Designing a minibinder against UPF0250 protein FLL45_14045

A lone tryptophan sits in a loop at the binding site of UPF0250 protein FLL45_14045, from Gammaproteobacteria. The site also includes strands with many hydrophobic side chains and a polar, positively charged loop. The binder, 64 residues long, meets this surface with two helices.

Target sequence: MTDEKNITDEQSAEESLWEFPCDFMFKAMAHAVEGVEDEIVAAIQQHVPGDYTPSLNPSRTGKYVSVTVNFTATSKQQLDEIYVSVNAIENVKFCL

Starting binder: SPIEEAIEEVEEMEEQLQEIKREQAESARKKGKEGILKNVQKQYKKIKKKLRKEKEELKELLDD

Predicted starting complex, target first:
């Protein structure tokens, strides 16, 4: 054994909260404009290649839409990058 | 009025935030994903605070 553990106790505690690979149900709320779900899928595809079929749930008045995309994340960093990319879309209001 | 319409839009966003939070928390709970659940709660608090502040600022524009 030539290497010691590279992970501090703090990093180990954070990793115990997350298990990767992780099936993630990603949700974004956006303006209900044509093609917004395609923009969201494209942003996710930059980080997680694959074919995605988003689910759309319009808001009460129809001005907004909740877009759900399920994907498998491989790290916390990958998830954070996806959040950044989707939040950068003009029509996207927020993501959870 | 345009300001009243903006307030209604923020309130609708608050409704969607609650629903999205509920759906994601339920999914994370069913899968036993504590990291996701904690993240959902953290993001919810941030977004809720932002929307509440936006609504308060809009209401001040209606009051003299």

All structures and changes in binding here come from computation, not experiment. Each variant makes replacements in the reference, the best binder so far, and is compared with it.

1. Problem: Binder I20, in the first helix, rests against target K27, M29, S66, F94 and L96. What does I20M do? Solution: Predicted affinity rises, and the variant becomes the reference. Methionine trades target L96 for A28 and keeps the other contacts. Its flexible, unbranched chain may fit these strands more easily.

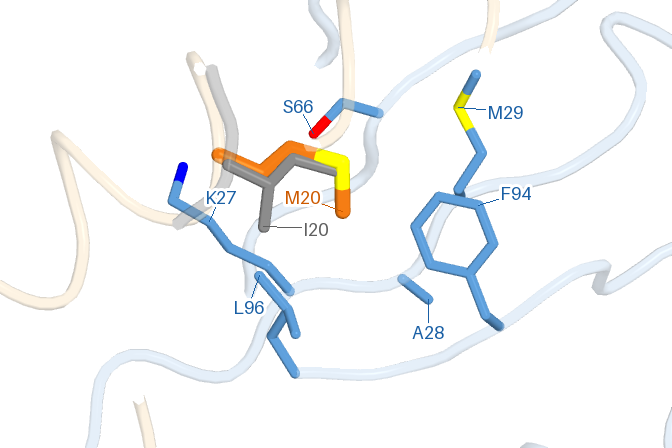
I20M, with the old side chain gray, the new one orange, and target K27, A28, M29, S66, F94 and L96 blue. Here and below, any dashes link polar atoms that lie close in one sampled model; some don't hold up in repeat predictions, and the text doesn't count them.

2. Problem: Binder E9 forms a salt bridge with target K63, binder E12 hydrogen-bonds to the target's S59–T61 loop, and E34 in the binder's second helix touches target L17. What follows from E9I, E12R and E34K? Solution: Predicted affinity falls sharply, so the reference stays. No reliable bound arrangement emerges. Removing three negative charges and adding two positive ones may repel target R60 and K63.

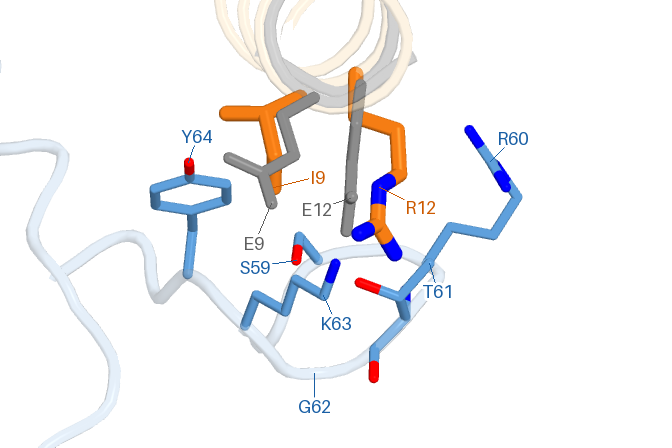
E12R and E9I, overlaid on the reference pose, beside target S59 through Y64.

3. Problem: Besides pairing with target K63, binder E9 hydrogen-bonds to target Y64. How does E9Y fare? Solution: Predicted affinity is about the same, and the replacement is dropped. Tyrosine lies against target K63 without either polar link, suggesting that those links contribute little.

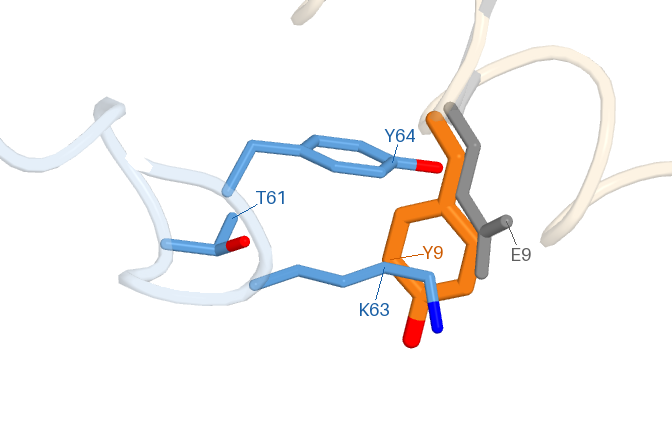
E9Y beside target T61, K63 and Y64.

4. Problem: Binder Q24 hydrogen-bonds to the backbone of target M25 and L96, while binder I36 touches target W18 and F24. What about Q24W with I36W? Solution: Predicted affinity holds level, and neither is kept. Binder W24 retains the M25 bond but loses L96, and W36 adds target C22. Gains and losses may cancel.

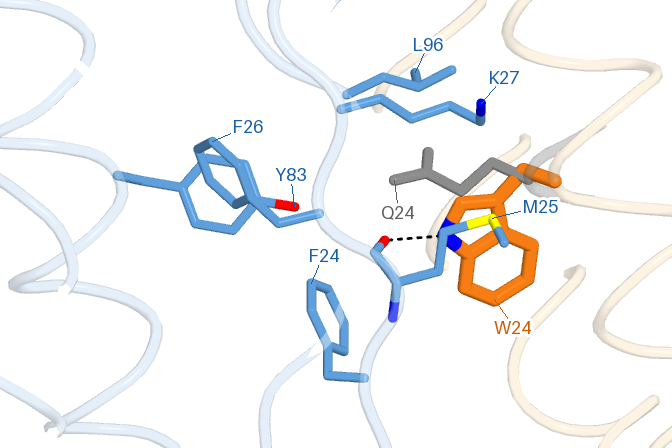
Q24W near target M25, K27 and L96.

5. Problem: Binder E12 bonds to target S59, T61 and the loop backbone, whereas Q43, in the binder's second helix, only grazes target L96. What do E12N and Q43W do? Solution: Predicted affinity is lower, and the reference stands. Asparagine keeps most loop bonds but loses the one to the T61 backbone, and tryptophan reaches target Y83. Either the lost charge or the added bulk could be responsible.

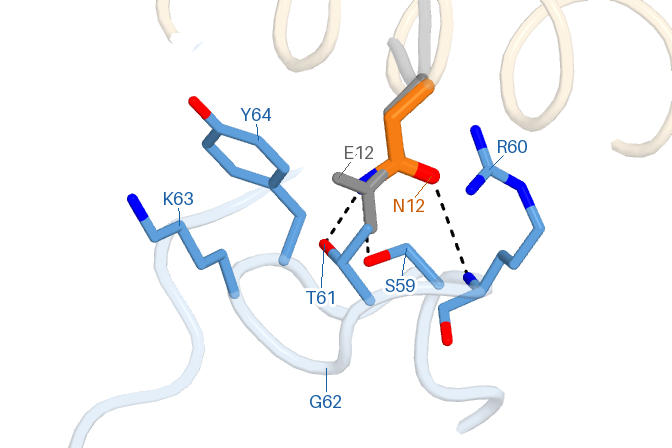
E12N beside target S59, R60 and T61.

6. Problem: Binder Y44 makes only marginal contact with target L96. Does Y44F matter? Solution: Predicted affinity hardly moves, so tyrosine stays. Phenylalanine is just as peripheral, and the hydroxyl probably plays little part at the interface.

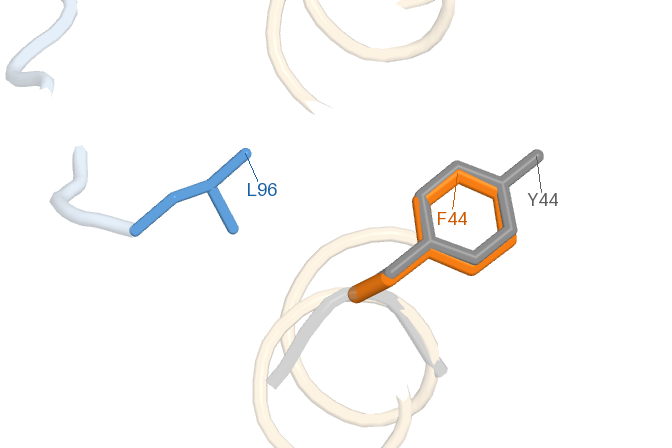
Y44F near target L96.

7. Problem: Binder E9 and E12 make polar links along target S59 through Y64, and binder I36 meets target W18 and F24. What happens with E9V, E12F and I36V? Solution: Predicted affinity is far lower, and all are discarded. The binder shifts: its V9 touches target Y64, its F12 lies among target residues including M29, P58 and Y64, and its V36 has no lasting contact. Losing the loop hydrogen bonds is a plausible cause, though no replacement is isolated.

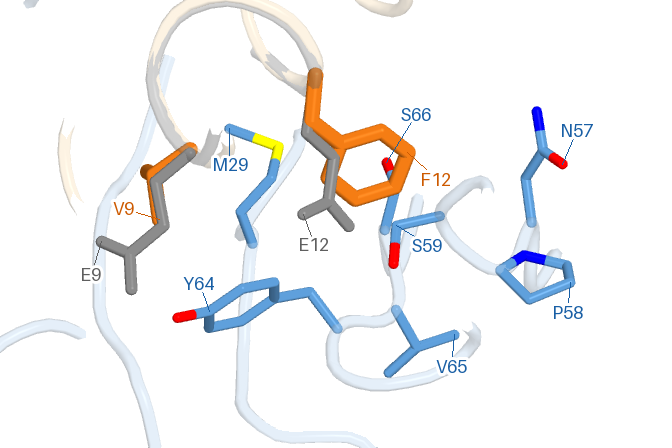
E12F and E9V, with the old binder overlaid on the new pose, near target M29, P58, S59 and Y64.

8. Problem: The binder's L17 sits against target F94 and L96. How does L17V compare? Solution: Predicted affinity is similar, and leucine remains. Valine contacts target M29 instead, while binder L51 picks up target F94. One set of hydrophobic contacts seems to substitute for another.

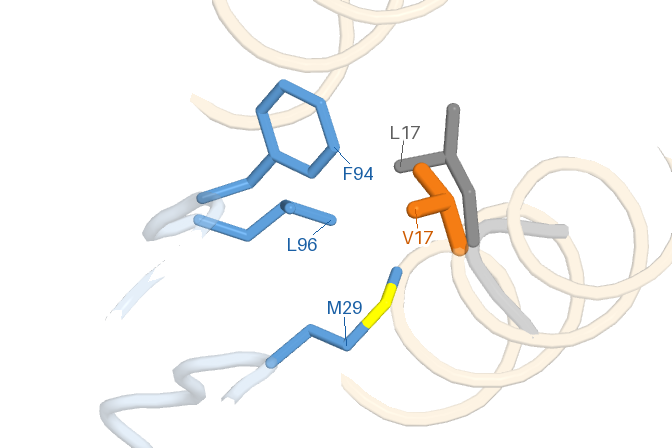
Binder L17V among target M29, F94 and L96.

9. Problem: Binder E15 forms a salt bridge with target R60, and binder K38 leans on target L17. What comes of E15D with K38N? Solution: Predicted affinity is essentially unchanged, and neither is adopted. The shorter side chains lose the bridge and most of the leucine contact, so both interactions appear dispensable.

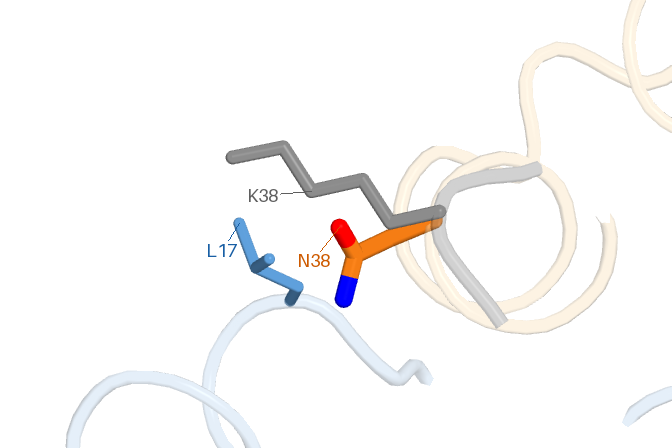
K38N beside target L17.

10. Problem: Binder E9 engages target K63 and Y64. What if E9A cuts it to a methyl group? Solution: Predicted affinity stays level, and the reference is retained. Alanine merely brushes target Y64, again suggesting that the glutamate's bonds are worth little, perhaps because water competes for them.

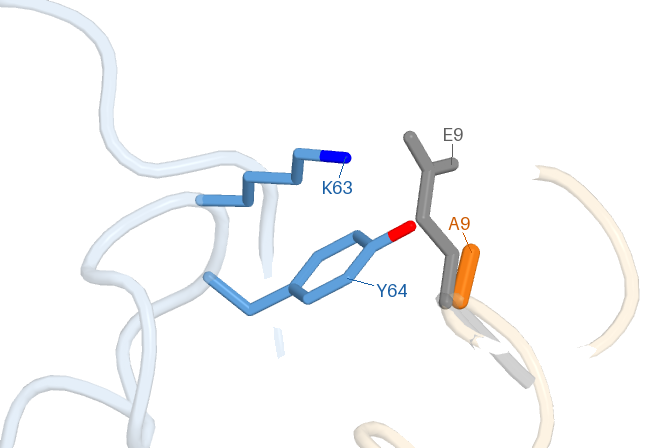
E9A near target K63 and Y64.

11. Problem: Binder E9 pairs with target K63, and binder E12 bonds to target S59, R60 and T61. What is the effect of E9N with E12D? Solution: Predicted affinity is higher, and both enter the reference. Asparagine hydrogen-bonds to target K63, which gains a salt bridge from binder E5. Aspartate preserves the loop bonds and the charge. Its shorter chain may cost less to hold still, but the two replacements cannot be credited separately.

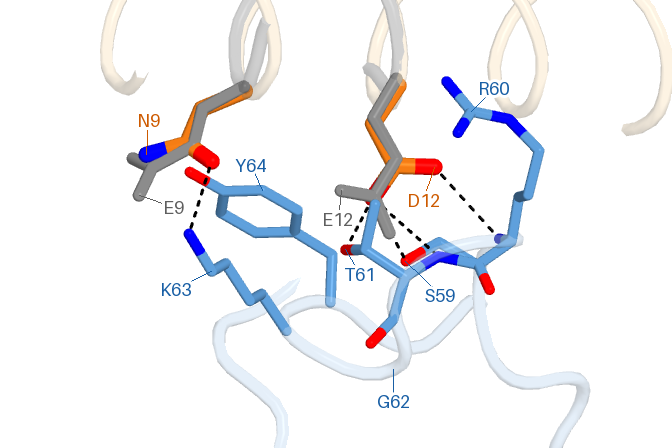
E12D and E9N beside target S59 through Y64.

12. Problem: Binder Q43 scarcely reaches target C95 and L96. What does Q43L do? Solution: It raises predicted affinity and is carried forward. Leucine settles against target Y83 and L96, and binder M13 gains target F94. A medium-sized nonpolar side chain probably covers this hydrophobic patch better than an amide.

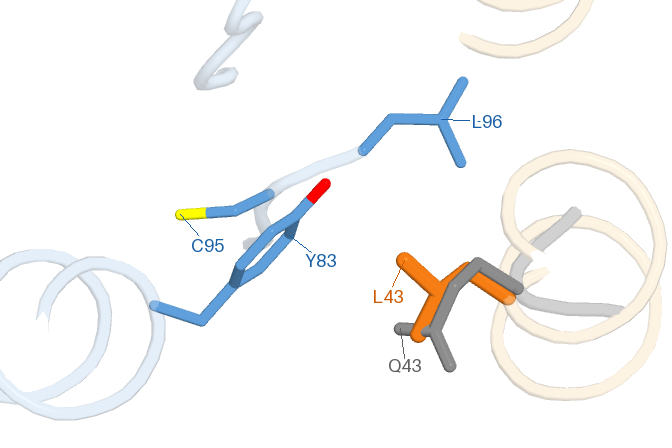
Q43L with target Y83, C95 and L96.

13. Problem: Binder Q24 bonds to the backbone of target M25 and L96, binder G35 shares a backbone hydrogen bond with target L17, and binder N39 touches target W18. How do Q24A, G35A and N39H fare together? Solution: Predicted affinity rises, making this the reference. Binder A24 gives up the bonds but still touches target K27. Binder A35 rests on target L17 and W18, while histidine meets target W18, F24 and Y83 and hydrogen-bonds to Y83. Fuller coverage of this aromatic cluster may outweigh the lost bonds, though individual contributions are unknown.

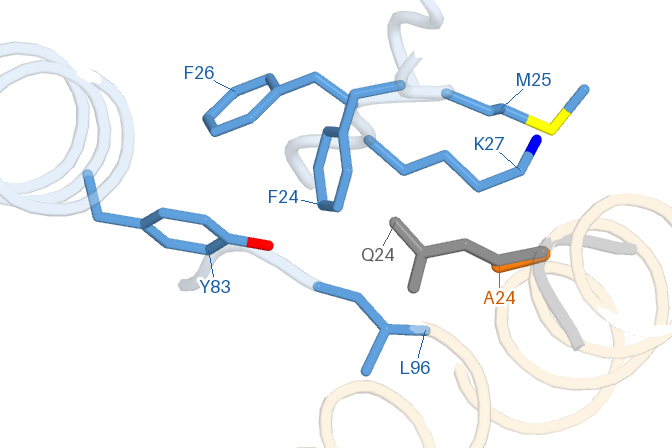
Q24A near target M25, K27 and L96.

14. Problem: Binder Q16 touches target M29 and S59 and hydrogen-bonds to target S66 and the N57 backbone. What follows from Q16L? Solution: Predicted affinity is much the same, so glutamine stays. Leucine loses both bonds but adds target Y64 and V65, apparently an even exchange.

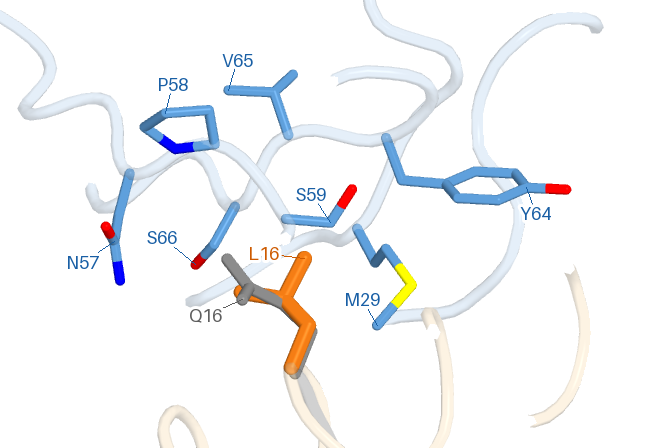
Q16L among target M29, S59, Y64, V65 and S66.

15. Problem: The same binder Q16 lies among target M29, N57, S59 and S66. What about Q16W? Solution: Predicted affinity falls, and the variant is set aside. Tryptophan keeps a bond to the N57 backbone and adds target P58, but loses the S66 bond. Since leucine loses that bond without penalty, bulk is the likelier cause.

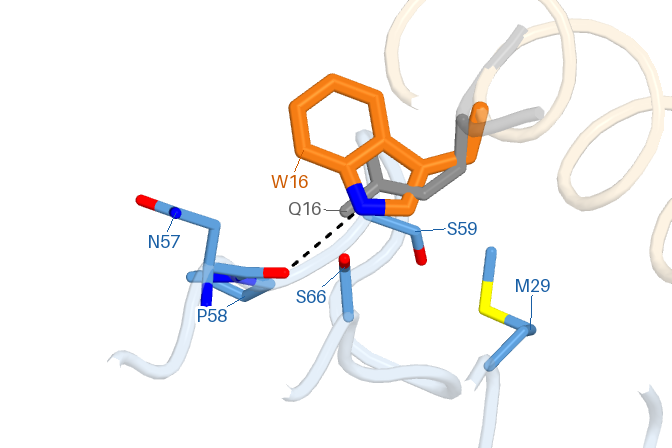
Q16W among target M29, N57, P58, S59 and S66.

16. Problem: Binder Q16 bonds to target N57 and S66, while binder K50 has no persistent target contact. What do Q16L and K50R do together? Solution: Predicted affinity shows no clear change, and the reference stands. Leucine repeats its earlier contacts, and arginine hydrogen-bonds to the target K93 backbone. Judging by Q16L alone, that bond seems to add little.

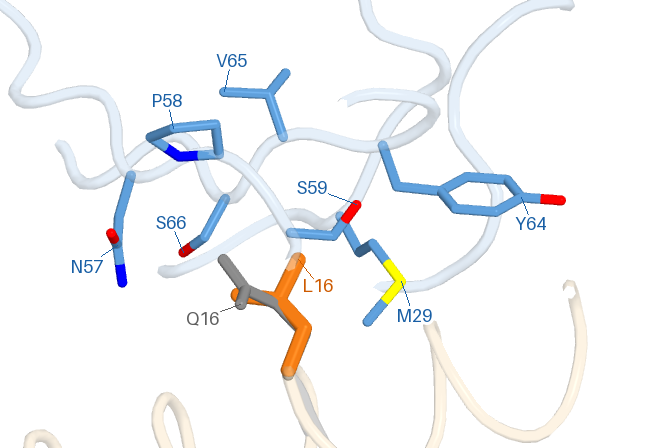
Q16L near target M29, N57, Y64 and S66.

The best design is variant 13, carrying E9N, E12D, I20M, Q24A, G35A, N39H and Q43L. Its predicted affinity is far higher than the starting binder's, and its interface is modelled with confidence.

Final binder: SPIEEAIENVEDMEEQLQEMKREAAESARKKGKEAILKHVQKLYKKIKKKLRKEKEELKELLDD

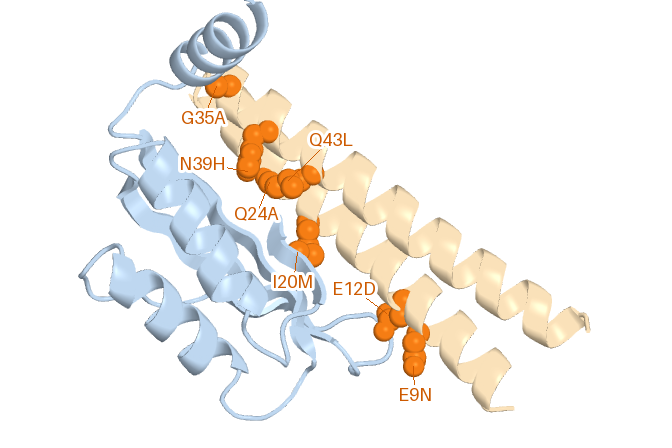
The final complex, with the target pale blue, the binder pale orange and side chains that differ from the start as orange spheres.

On the binder's first helix, the predictions favor methionine at position 20, against target K27, A28, M29 and F94, and an acidic residue at 12, bonded to the target's S59–T61 loop. Aspartate there does best, in company with asparagine at 9. On the second helix, they favor leucine at 43 against target Y83 and L96, and alanine at 35 with histidine at 39 around target W18, a pair tested only alongside alanine at 24.

Binder positions 9, 15, 17, 38 and 44 appear more tolerant, and 16 accepts glutamine or leucine. The predictions argue against tryptophan at 16 and against combinations that remove the acid at 12, especially those putting arginine or phenylalanine in its place.